Optimising an antibody Fv against a bacterial acyl carrier protein

The target is an acyl carrier protein from Pseudomonadota, a small helical protein that carries growing acyl chains during fatty acid synthesis. The sequence used here may be one domain of it.

Target sequence: MSDTPIRDTVLRALGEAVPDADVGHLDPDRRLRDQLDYFDSIDFLNFVEGLHKAFNLDIPERDYPQLATLAGCIDYLQTRLAAR

The binder is an antibody Fv, numbered sequentially along each chain rather than by an antibody scheme.

Starting design, heavy chain then light chain: VH: EVQLQESGPSLVKPSQTLSLTCSVTGDSDTSNDLSWIRKFPGNKLEYMGYIIDSGYIYYHPSLKSRISITRDTSKNQHYLQLSSVTTEDTATYYCANGRRTYWGEGTLVTVSA VL: DIVLTQSPATLSVTPGDSVSLSCRASQSIGTALHWYQQKSHESPRLLIKYASVSVSGIPSRFSGSGSGTDFTLSINSVETEDFGMYFCQQTYEFPITFGGGTKLEIK

Folding the sequences together gives this model.
Amino acid sequence: MSDTPIRDTVLRALGEAVPDADVGHLDPDRRLRDQLDYFDSIDFLNFVEGLHKAFNLDIPERDYPQLATLAGCIDYLQTRLAAR
Amino acid sequence: EVQLQESGPSLVKPSQTLSLTCSVTGDSDTSNDLSWIRKFPGNKLEYMGYIIDSGYIYYHPSLKSRISITRDTSKNQHYLQLSSVTTEDTATYYCANGRRTYWGEGTLVTVSA
Amino acid sequence: DIVLTQSPATLSVTPGDSVSLSCRASQSIGTALHWYQQKSHESPRLLIKYASVSVSGIPSRFSGSGSGTDFTLSINSVETEDFGMYFCQQTYEFPITFGGGTKLEIK
């Protein structure tokens, strides 16, 4: 099944949170922090805010570990969107 | 250009609640992200907390039981409350934007009997 | 908590000297390290973000380097307005922490 709309939205939110990031070459199974030169914990909170706005979805702090990789973000959002 | 200004009482008694306001003015399209930072005597800085545009808040763990960060978007104001203060809370309190490129002037709060 | 250790605690120089200030992290923090200047009676001013990225409006004599655990702020040809306190800050993980500062003073 294609995840392209969710994936594209996640990449856009990530690029907005970290304007200098190259989001076009992410390994979906590696940690975002390990792949991005300028991705700190404050940037992560701004990224989650971008996801919250884009999907109209509250993302509680306890779920943040599920967002460590691009694949994790997509899986998490698919699950949360299906449940509503 | 963004301007930030802290305000509130300069003297607070032990066991009371310290309450400060950060007023945000100026010509800005940026988010309402805001940090509270304090500087103790002896030049030690502490990052107290951060509020993002959606209202999610990070608090420093050592302050989590005593701190509240809130905002009123209609007034462009942010609020810091720190309960049960002691003399160890004497510091200069700053607000700064989310990227910390703009800081308020700071306000010295002394906690003394 | 990640501890940032700044050295030296005080650095005495003559205007025109070039200097380096050190910040060492207790664990790797990648490049999530930022430098601030604070002069007497002023608020902190962001000088360098992400270890080495310049900040608009900051004189080019300020530069930063390093990654992982060892970071350096360099000031090429110190000017009289540069005297004051310098702090590093990490944003790699919460709680966000600052170094203890280096005082840059006139010799």

All structures, and all effects on binding, come from the interface scoring of a structure prediction model; none were measured.

In the starting design, the heavy chain lies mainly along a target helix through its second CDR. Heavy-chain Y50 packs on target I42 and L45 and hydrogen-bonds to N46, while I52, D53 and S54 gather around E49. D53 also forms a salt bridge with K53, and R99 in the third CDR forms one with D43. The light chain covers the neighbouring loop and the start of the helix. Its Y50 and V53 pack on Y38, T91 hydrogen-bonds to D40, Y92 lies against R33, and F94 packs on S41 and L45. Each variant below is built on the best design so far and compared with it.

The first variant carries heavy-chain I52T. In the starting design, I52 packs on target E49, setting a greasy side chain against a charged one. Predicted affinity increases, and the mutation is carried forward. T52 still packs on E49 but also hydrogen-bonds to it and reaches L45, while heavy-chain Y56 gains contacts with V48, E49 and H52. The likely reason is polarity: threonine's hydroxyl can hydrogen-bond with a carboxylate, which isoleucine cannot do.

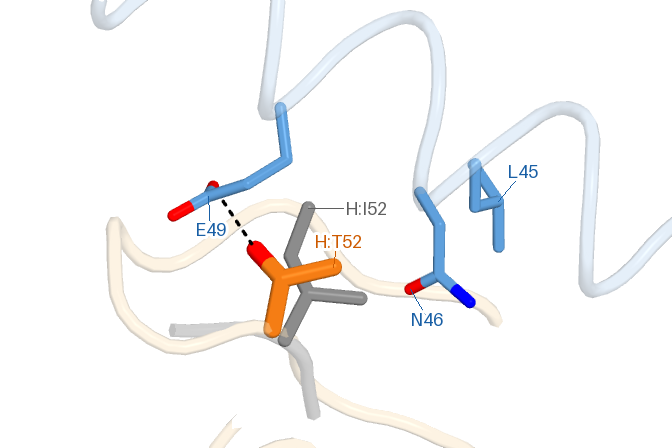
Heavy-chain I52T with target L45, N46 and E49; the old side chain is gray, the new one orange and the target's residues blue. Dashes in these pictures mark polar contacts in a single prediction; the text goes by what most predictions agree on, which may be fewer bonds.

The next variant combines heavy-chain R99K with light-chain T91S. In the best design so far, R99 packs on target P19, and T91 packs on and hydrogen-bonds to D40, with a backbone-to-backbone hydrogen bond to S41. The pair is disfavored by the calculation and is set aside. K99 has no steady contact, whereas S91 keeps every contact of T91. Heavy-chain D33 now sits near E49, and this closeness of like charges may contribute, but the two mutations cannot be separated here.

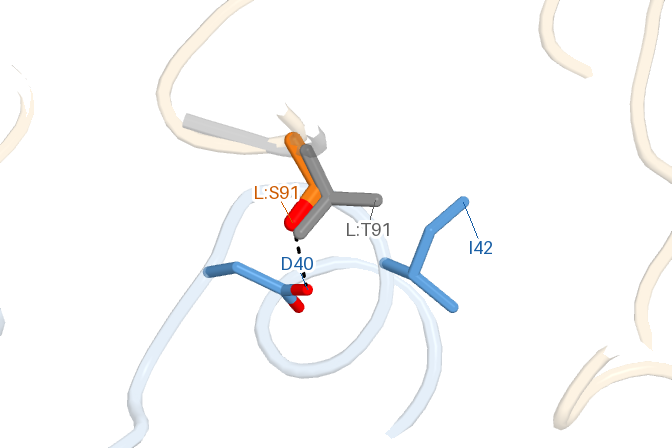
Light-chain T91S with target D40 and I42.

Heavy-chain Y56F and light-chain F94L come together in the following variant. Y56 packs on target V48, E49 and H52 and hydrogen-bonds to H52, D58 and the backbone of I59; F94 packs on S41 and L45. This variant outperforms the best design so far in silico and replaces it. F56 gives up the hydrogen bonds but adds L45 to its packing, and L94 keeps both contacts of F94. Nearby, heavy-chain Y58 now packs on L45 and E61, and K64 forms a salt bridge with E61, while D53 loses its salt bridge with K53. Better packing around L45 and V48 probably outweighs the lost hydrogen bonds, though the gain belongs to the pair.

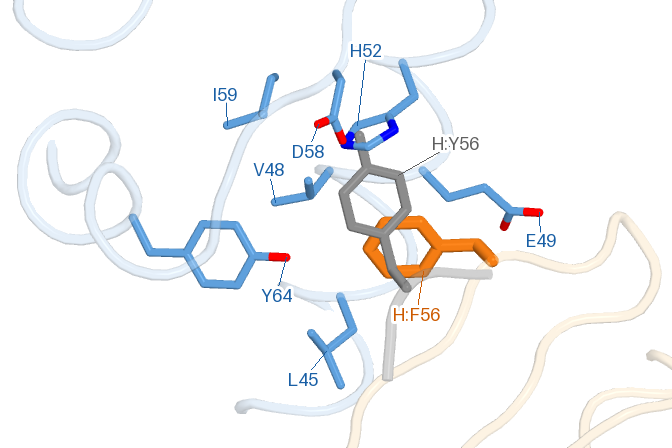
Heavy-chain Y56F with target L45, V48, E49, H52, D58, I59 and Y64.

Another variant pairs heavy-chain Y50D with light-chain Y92E. Y50 packs on target I42 and L45 and hydrogen-bonds to N46; Y92 packs on R33 and hydrogen-bonds to it through both side chain and backbone. Predicted binding is strongly reduced, so neither mutation is kept. D50 touches only I42. E92 retains the backbone hydrogen bond and gains a salt bridge with R33, which evidently does not rescue the pair. A small, charged side chain is probably a poor substitute for an aromatic ring beside I42 and L45.

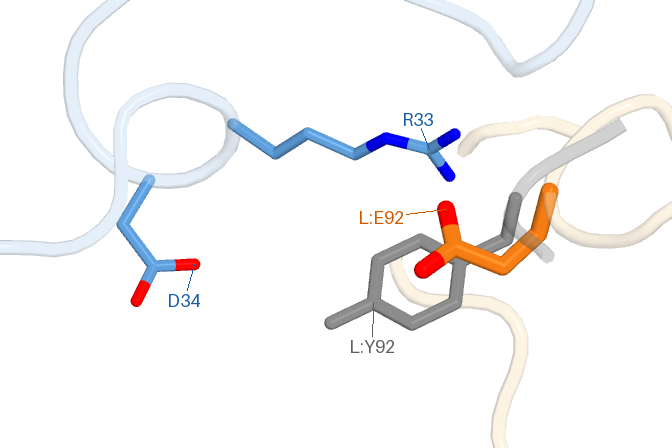
Light-chain Y92E with target R33 and D34.

Heavy-chain D33N and F56N are tried together. D33 has only marginal contact with target N46, while F56 packs on L45, V48, E49 and H52. The calculation places this variant below the best design so far, which stands. N33 gains a hydrogen bond to N46, and N56 hydrogen-bonds to E49 and H52 but no longer packs on L45 or V48. The polar amide probably cannot replace the phenyl ring's hydrophobic contact, although D33N may also play a part.

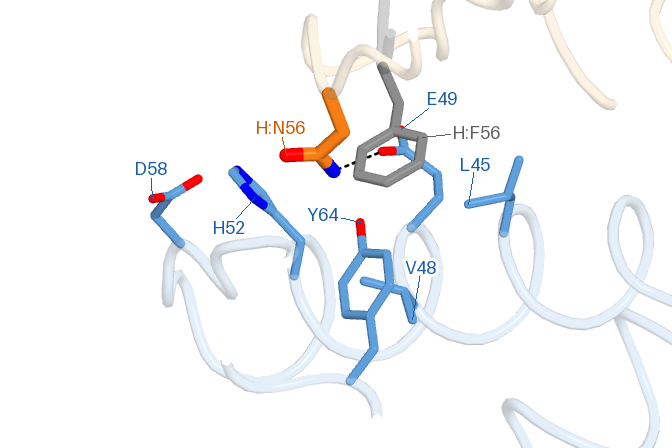
Heavy-chain F56N with target L45, V48, E49, H52, D58 and Y64.

Heavy-chain D33S and T52Y make up the next pair. D33 again has little contact with N46, and T52 packs on and hydrogen-bonds to target E49. The combination is predicted to be highly deleterious and is dropped. S33 has no steady contact. Y52 packs on L45, N46 and E49 and hydrogen-bonds to the backbone of L45 and N46, yet heavy-chain Y50 loses its packing on L45. The larger ring may crowd its neighbour, so that contacts gained by one residue cost another.

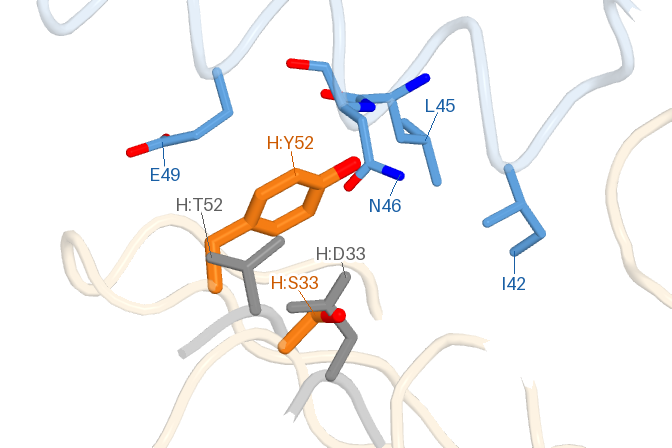
Heavy-chain T52Y and D33S with target I42, L45, N46 and E49.

In the variant with heavy-chain R99Y and light-chain L94T, the residues replaced are R99, which forms a salt bridge with target D43, and L94, which packs on S41 and L45. It underperforms in silico, and the best design so far is unchanged. The binder also settles differently on the target: T94 now meets P5 and D8, and Y99 only brushes S2 and R84. The variant loses a positive charge and a hydrophobic side chain at once, either of which might help hold the original pose.

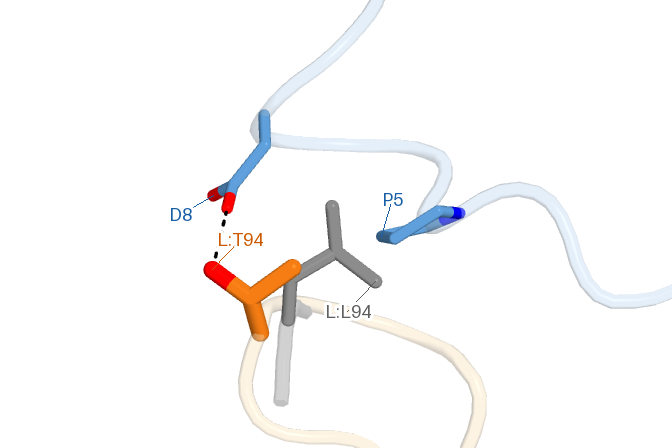
Light-chain L94T with target P5 and D8, the old binder laid onto the new pose.

Heavy-chain Y50E and R99H are then combined. Y50 provides the packing on target I42 and L45 and the hydrogen bond to N46; R99 provides the salt bridge with D43. Predicted affinity falls sharply, and the variant is rejected. The model does not settle on a reliable placement, so there are no new contacts to interpret. As with aspartate, a negative charge beside I42 and L45 is a plausible part of the problem.

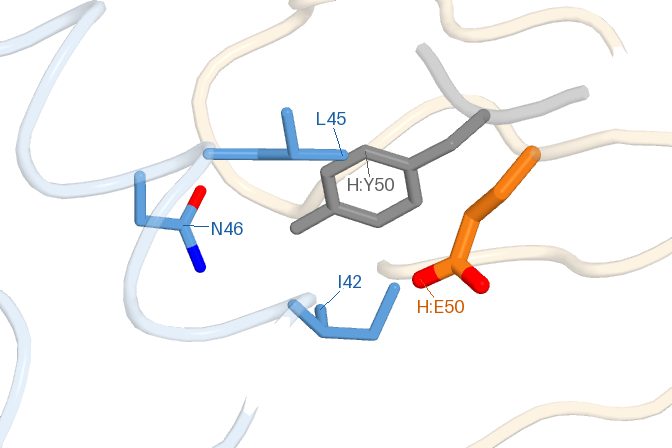
Heavy-chain Y50E with target I42, L45 and N46.

Heavy-chain Y58W and light-chain A32L enter together. Y58 packs on target L45 and E61, while A32 makes only slight contact with D40. The pair is predicted to be beneficial and becomes the best design so far. W58 still packs on L45 and now hydrogen-bonds to E61; L32 packs on R33, Y38 and D40. Light-chain Y50 loses its contacts with D40 and its hydrogen bond to the backbone of Y38. The added hydrophobic surface probably more than compensates, though the pair does not show which mutation matters more.

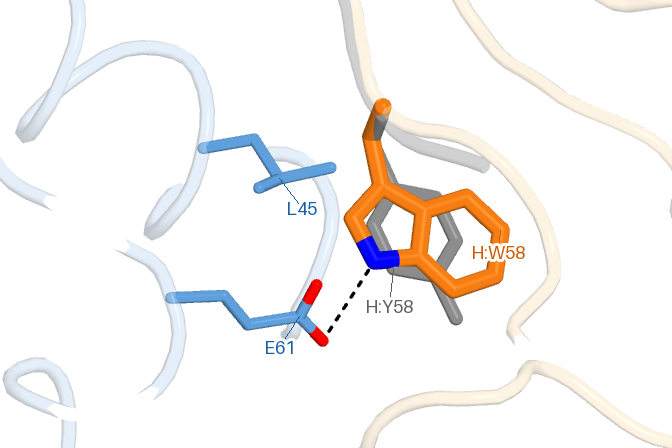
Heavy-chain Y58W with target L45 and E61.

Light-chain I29V and T91S form the following variant. I29 has no steady target contact, and T91 packs on and hydrogen-bonds to D40, with backbone hydrogen bonds to S41. Predicted binding is reduced, and both mutations are discarded. V29 still touches nothing steadily and S91 repeats the contacts of T91, but light-chain V53 no longer packs on Y38 and Y92 loses its side-chain hydrogen bond to R33. The contacts at the mutated positions do not explain the result.

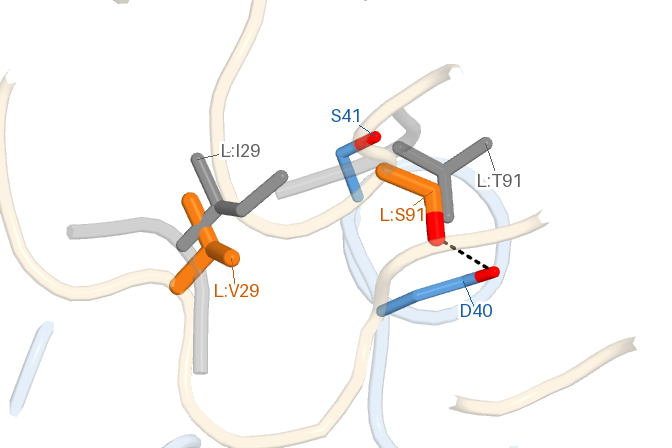
Light-chain T91S and I29V with target D40 and S41.

T91S returns alongside heavy-chain D53Y. D53 now has no steady target contact, while T91 still binds D40 and S41 as before. The calculation strongly disfavors this pair, and the best design so far remains in place. Y53 comes only marginally close to K53, and S91 again keeps the old contacts. However, heavy-chain T52 loses E49 and F56 loses V48. The bulk of tyrosine may disturb these neighbours, but T91S could also contribute.

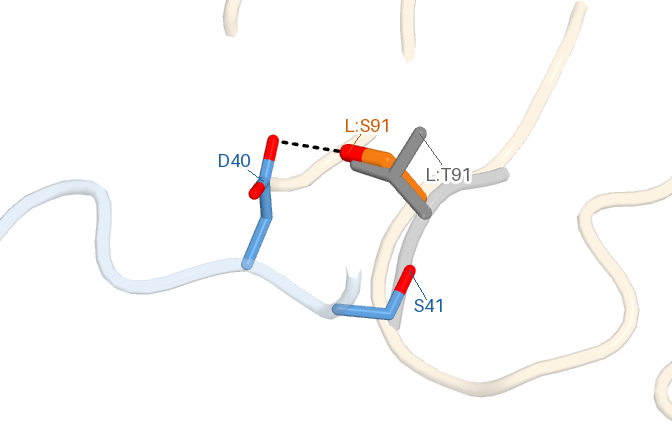
Light-chain T91S with target D40 and S41.

A further variant has heavy-chain W58R and light-chain Y92D. W58 packs on target L45 and hydrogen-bonds to E61; Y92 packs on R33 and hydrogen-bonds to it. The variant falls far behind the best design so far in silico and is abandoned. R58 keeps L45, forms a salt bridge with E61 and hydrogen-bonds to Y64, while D92 forms a salt bridge with R33 but no longer packs on it. The new charge pairs apparently do not repay the loss of two aromatic rings.

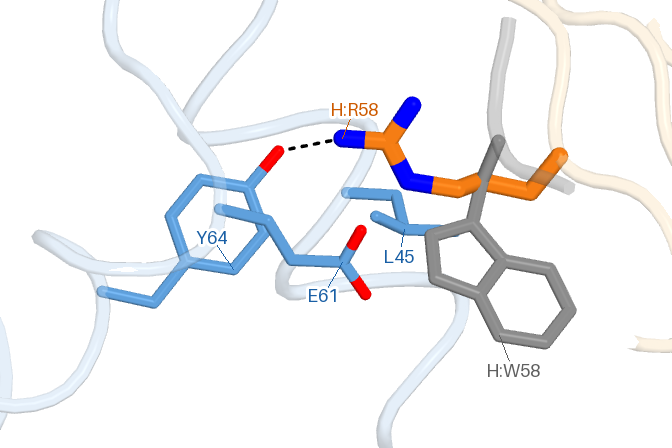
Heavy-chain W58R with target L45, E61 and Y64.

Heavy-chain R99K is now tested alone. R99 forms a salt bridge with target D43. Predicted binding is essentially unchanged, and R99 is retained. K99 makes no steady contact, so the salt bridge itself seems to add little to the prediction. Lysine does preserve the positive charge near acidic D40 and D43, which may be enough.

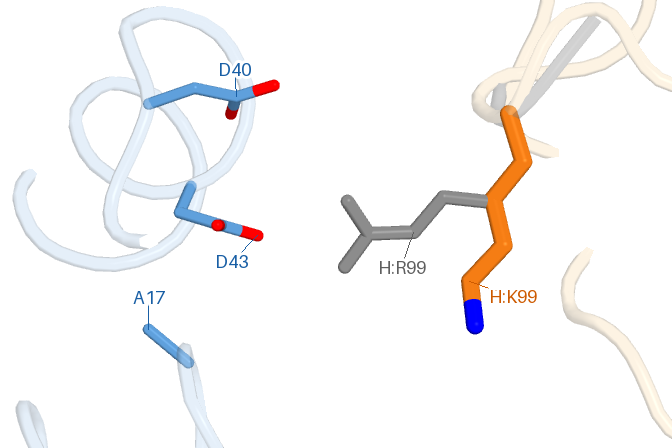
Heavy-chain R99K with target A17, D40 and D43.

Light-chain E93D, also alone, shortens an acidic side chain that has only slight contact with target S41. The mutation is predicted to be neutral, and E93 stays. D93 forms a salt bridge with R33, yet this brings no predicted gain, perhaps because the charge is the same and R33 already meets Y92.

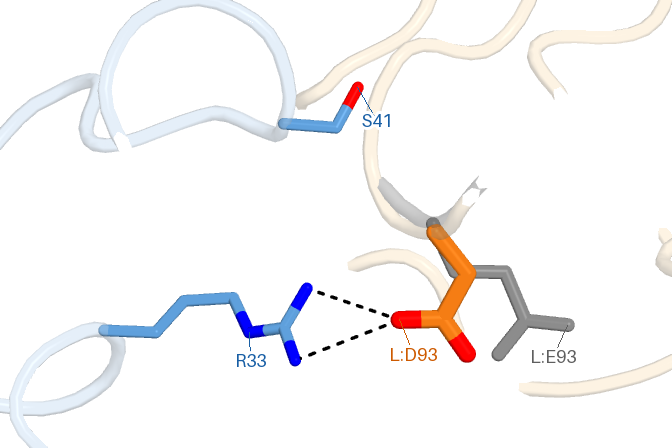
Light-chain E93D with target R33 and S41.

Heavy-chain R99H is a single mutation at the residue that pairs with target D43. Predicted affinity decreases greatly, and R99 is kept. H99 has no steady contact, and F56 loses its packing on H52. Since K99 also lacks contact, the missing salt bridge cannot be the whole explanation; histidine is mostly uncharged at neutral pH, and the lost positive charge may matter.

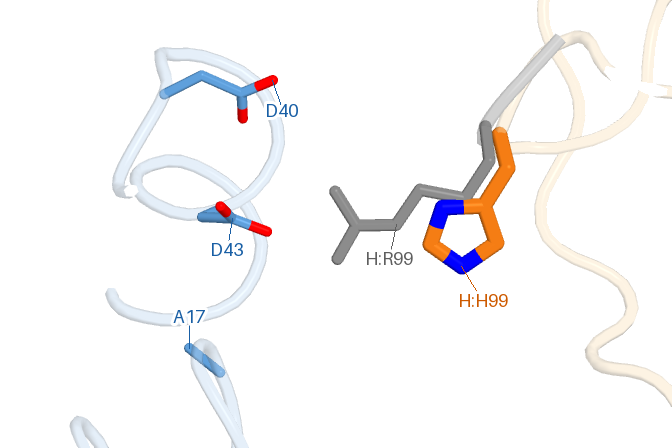
Heavy-chain R99H with target A17, D40 and D43.

Heavy-chain F56Y and light-chain Y92N are paired next. F56 packs on target L45, V48, E49 and H52, and Y92 packs on and hydrogen-bonds to R33. The pair is predicted to be strongly deleterious and is not adopted. Y56 packs only on E49 and hydrogen-bonds to Y64; N92 keeps just the backbone hydrogen bond to R33. Both positions lose packing, which probably explains much of the drop.

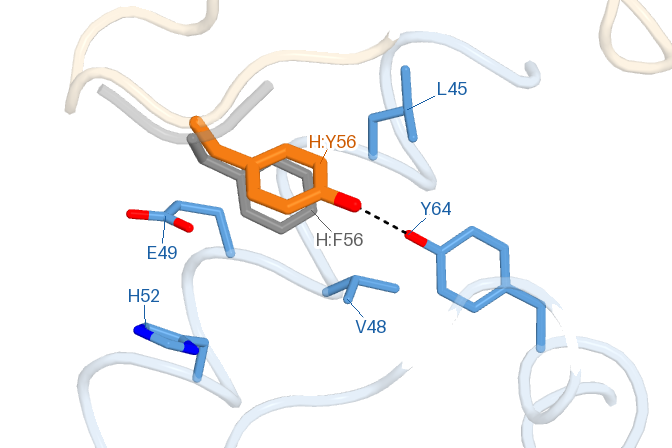
Heavy-chain F56Y with target L45, V48, E49, H52 and Y64.

Both chains change at position 50 in the variant with heavy-chain Y50Q and light-chain Y50V. The heavy-chain tyrosine packs on target I42 and L45 and hydrogen-bonds to N46; the light-chain one packs on Y38. Predicted binding is greatly reduced, leaving the best design so far as it was. Q50 retains only L45, while V50 still packs on Y38. Heavy-chain T52 also loses E49. The missing aromatic ring on the heavy chain is the likelier cause, though the variant does not isolate it.

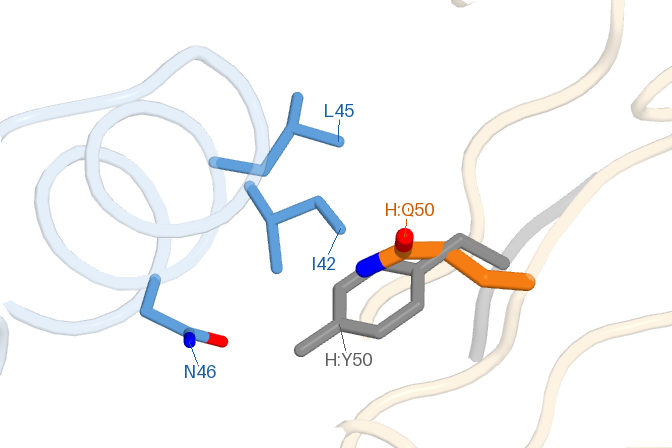
Heavy-chain Y50Q with target I42, L45 and N46.

Light-chain Y50T and Y92F complete the series. Y50 packs on target Y38, and Y92 packs on R33 and hydrogen-bonds to it through side chain and backbone. The variant is disfavored by the calculation and is not carried forward. T50 still packs on Y38, and F92 keeps its packing and backbone hydrogen bond but loses the hydrogen bond made by the tyrosine hydroxyl. That loss may contribute, as may the disappearance of light-chain V53's packing on Y38.

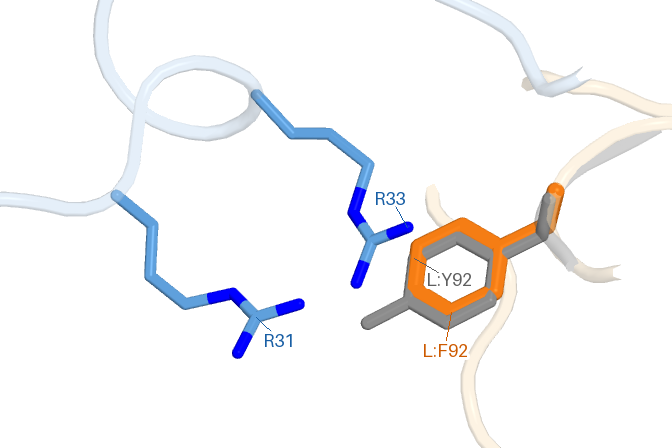
Light-chain Y92F with target R31 and R33.

The best design overall is therefore the variant that added heavy-chain Y58W and light-chain A32L to heavy-chain I52T and Y56F and light-chain F94L. Its predicted affinity is far higher than that of the starting design, and its modelled interface is confident.

Final design, heavy chain then light chain: VH: EVQLQESGPSLVKPSQTLSLTCSVTGDSDTSNDLSWIRKFPGNKLEYMGYITDSGFIWYHPSLKSRISITRDTSKNQHYLQLSSVTTEDTATYYCANGRRTYWGEGTLVTVSA VL: DIVLTQSPATLSVTPGDSVSLSCRASQSIGTLLHWYQQKSHESPRLLIKYASVSVSGIPSRFSGSGSGTDFTLSINSVETEDFGMYFCQQTYELPITFGGGTKLEIK

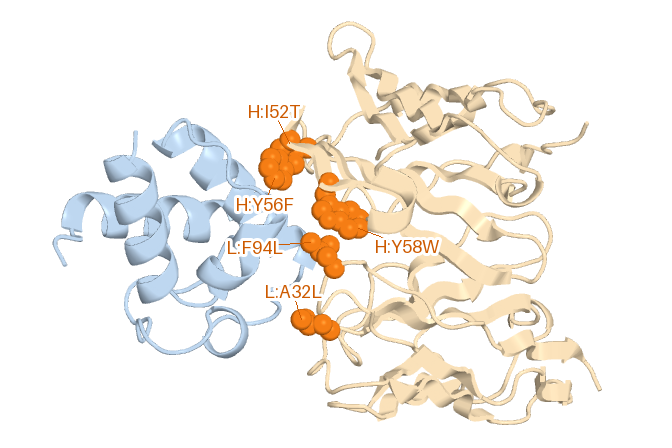
The whole final complex, with the target pale blue, the binder pale orange and the side chains that differ from the start shown as orange spheres.

Taken together, the predictions favor a binder that lays aromatic and hydrophobic side chains along the target's I42, L45 and V48, with selected polar contacts at the edges. On the heavy chain, position 50 favors tyrosine: aspartate, glutamate and glutamine all appear in strongly disfavored pairs. Position 52 favors threonine, small and able to hydrogen-bond to E49; its gain over isoleucine was seen alone. Position 56 favors phenylalanine over tyrosine or asparagine, and position 58 favors tryptophan over tyrosine or arginine, though always in paired tests. Position 99 accepts arginine or lysine but not histidine, which suggests a need for positive charge near D40 and D43.

On the light chain, tyrosine at 92 suits R33, and every replacement tried there belongs to a disfavored pair. Leucine at 32 and 94 belongs to favored pairs, the first covering R33, Y38 and D40 and the second S41 and L45. Threonine at 91 is best left alone: serine keeps its contacts, yet all three pairs containing it score worse. Position 93 tolerates either acid. The main things to avoid are acidic groups beside I42 and L45, polar replacements for packed rings, and the assumption that a new salt bridge or hydrogen bond will pay for lost packing.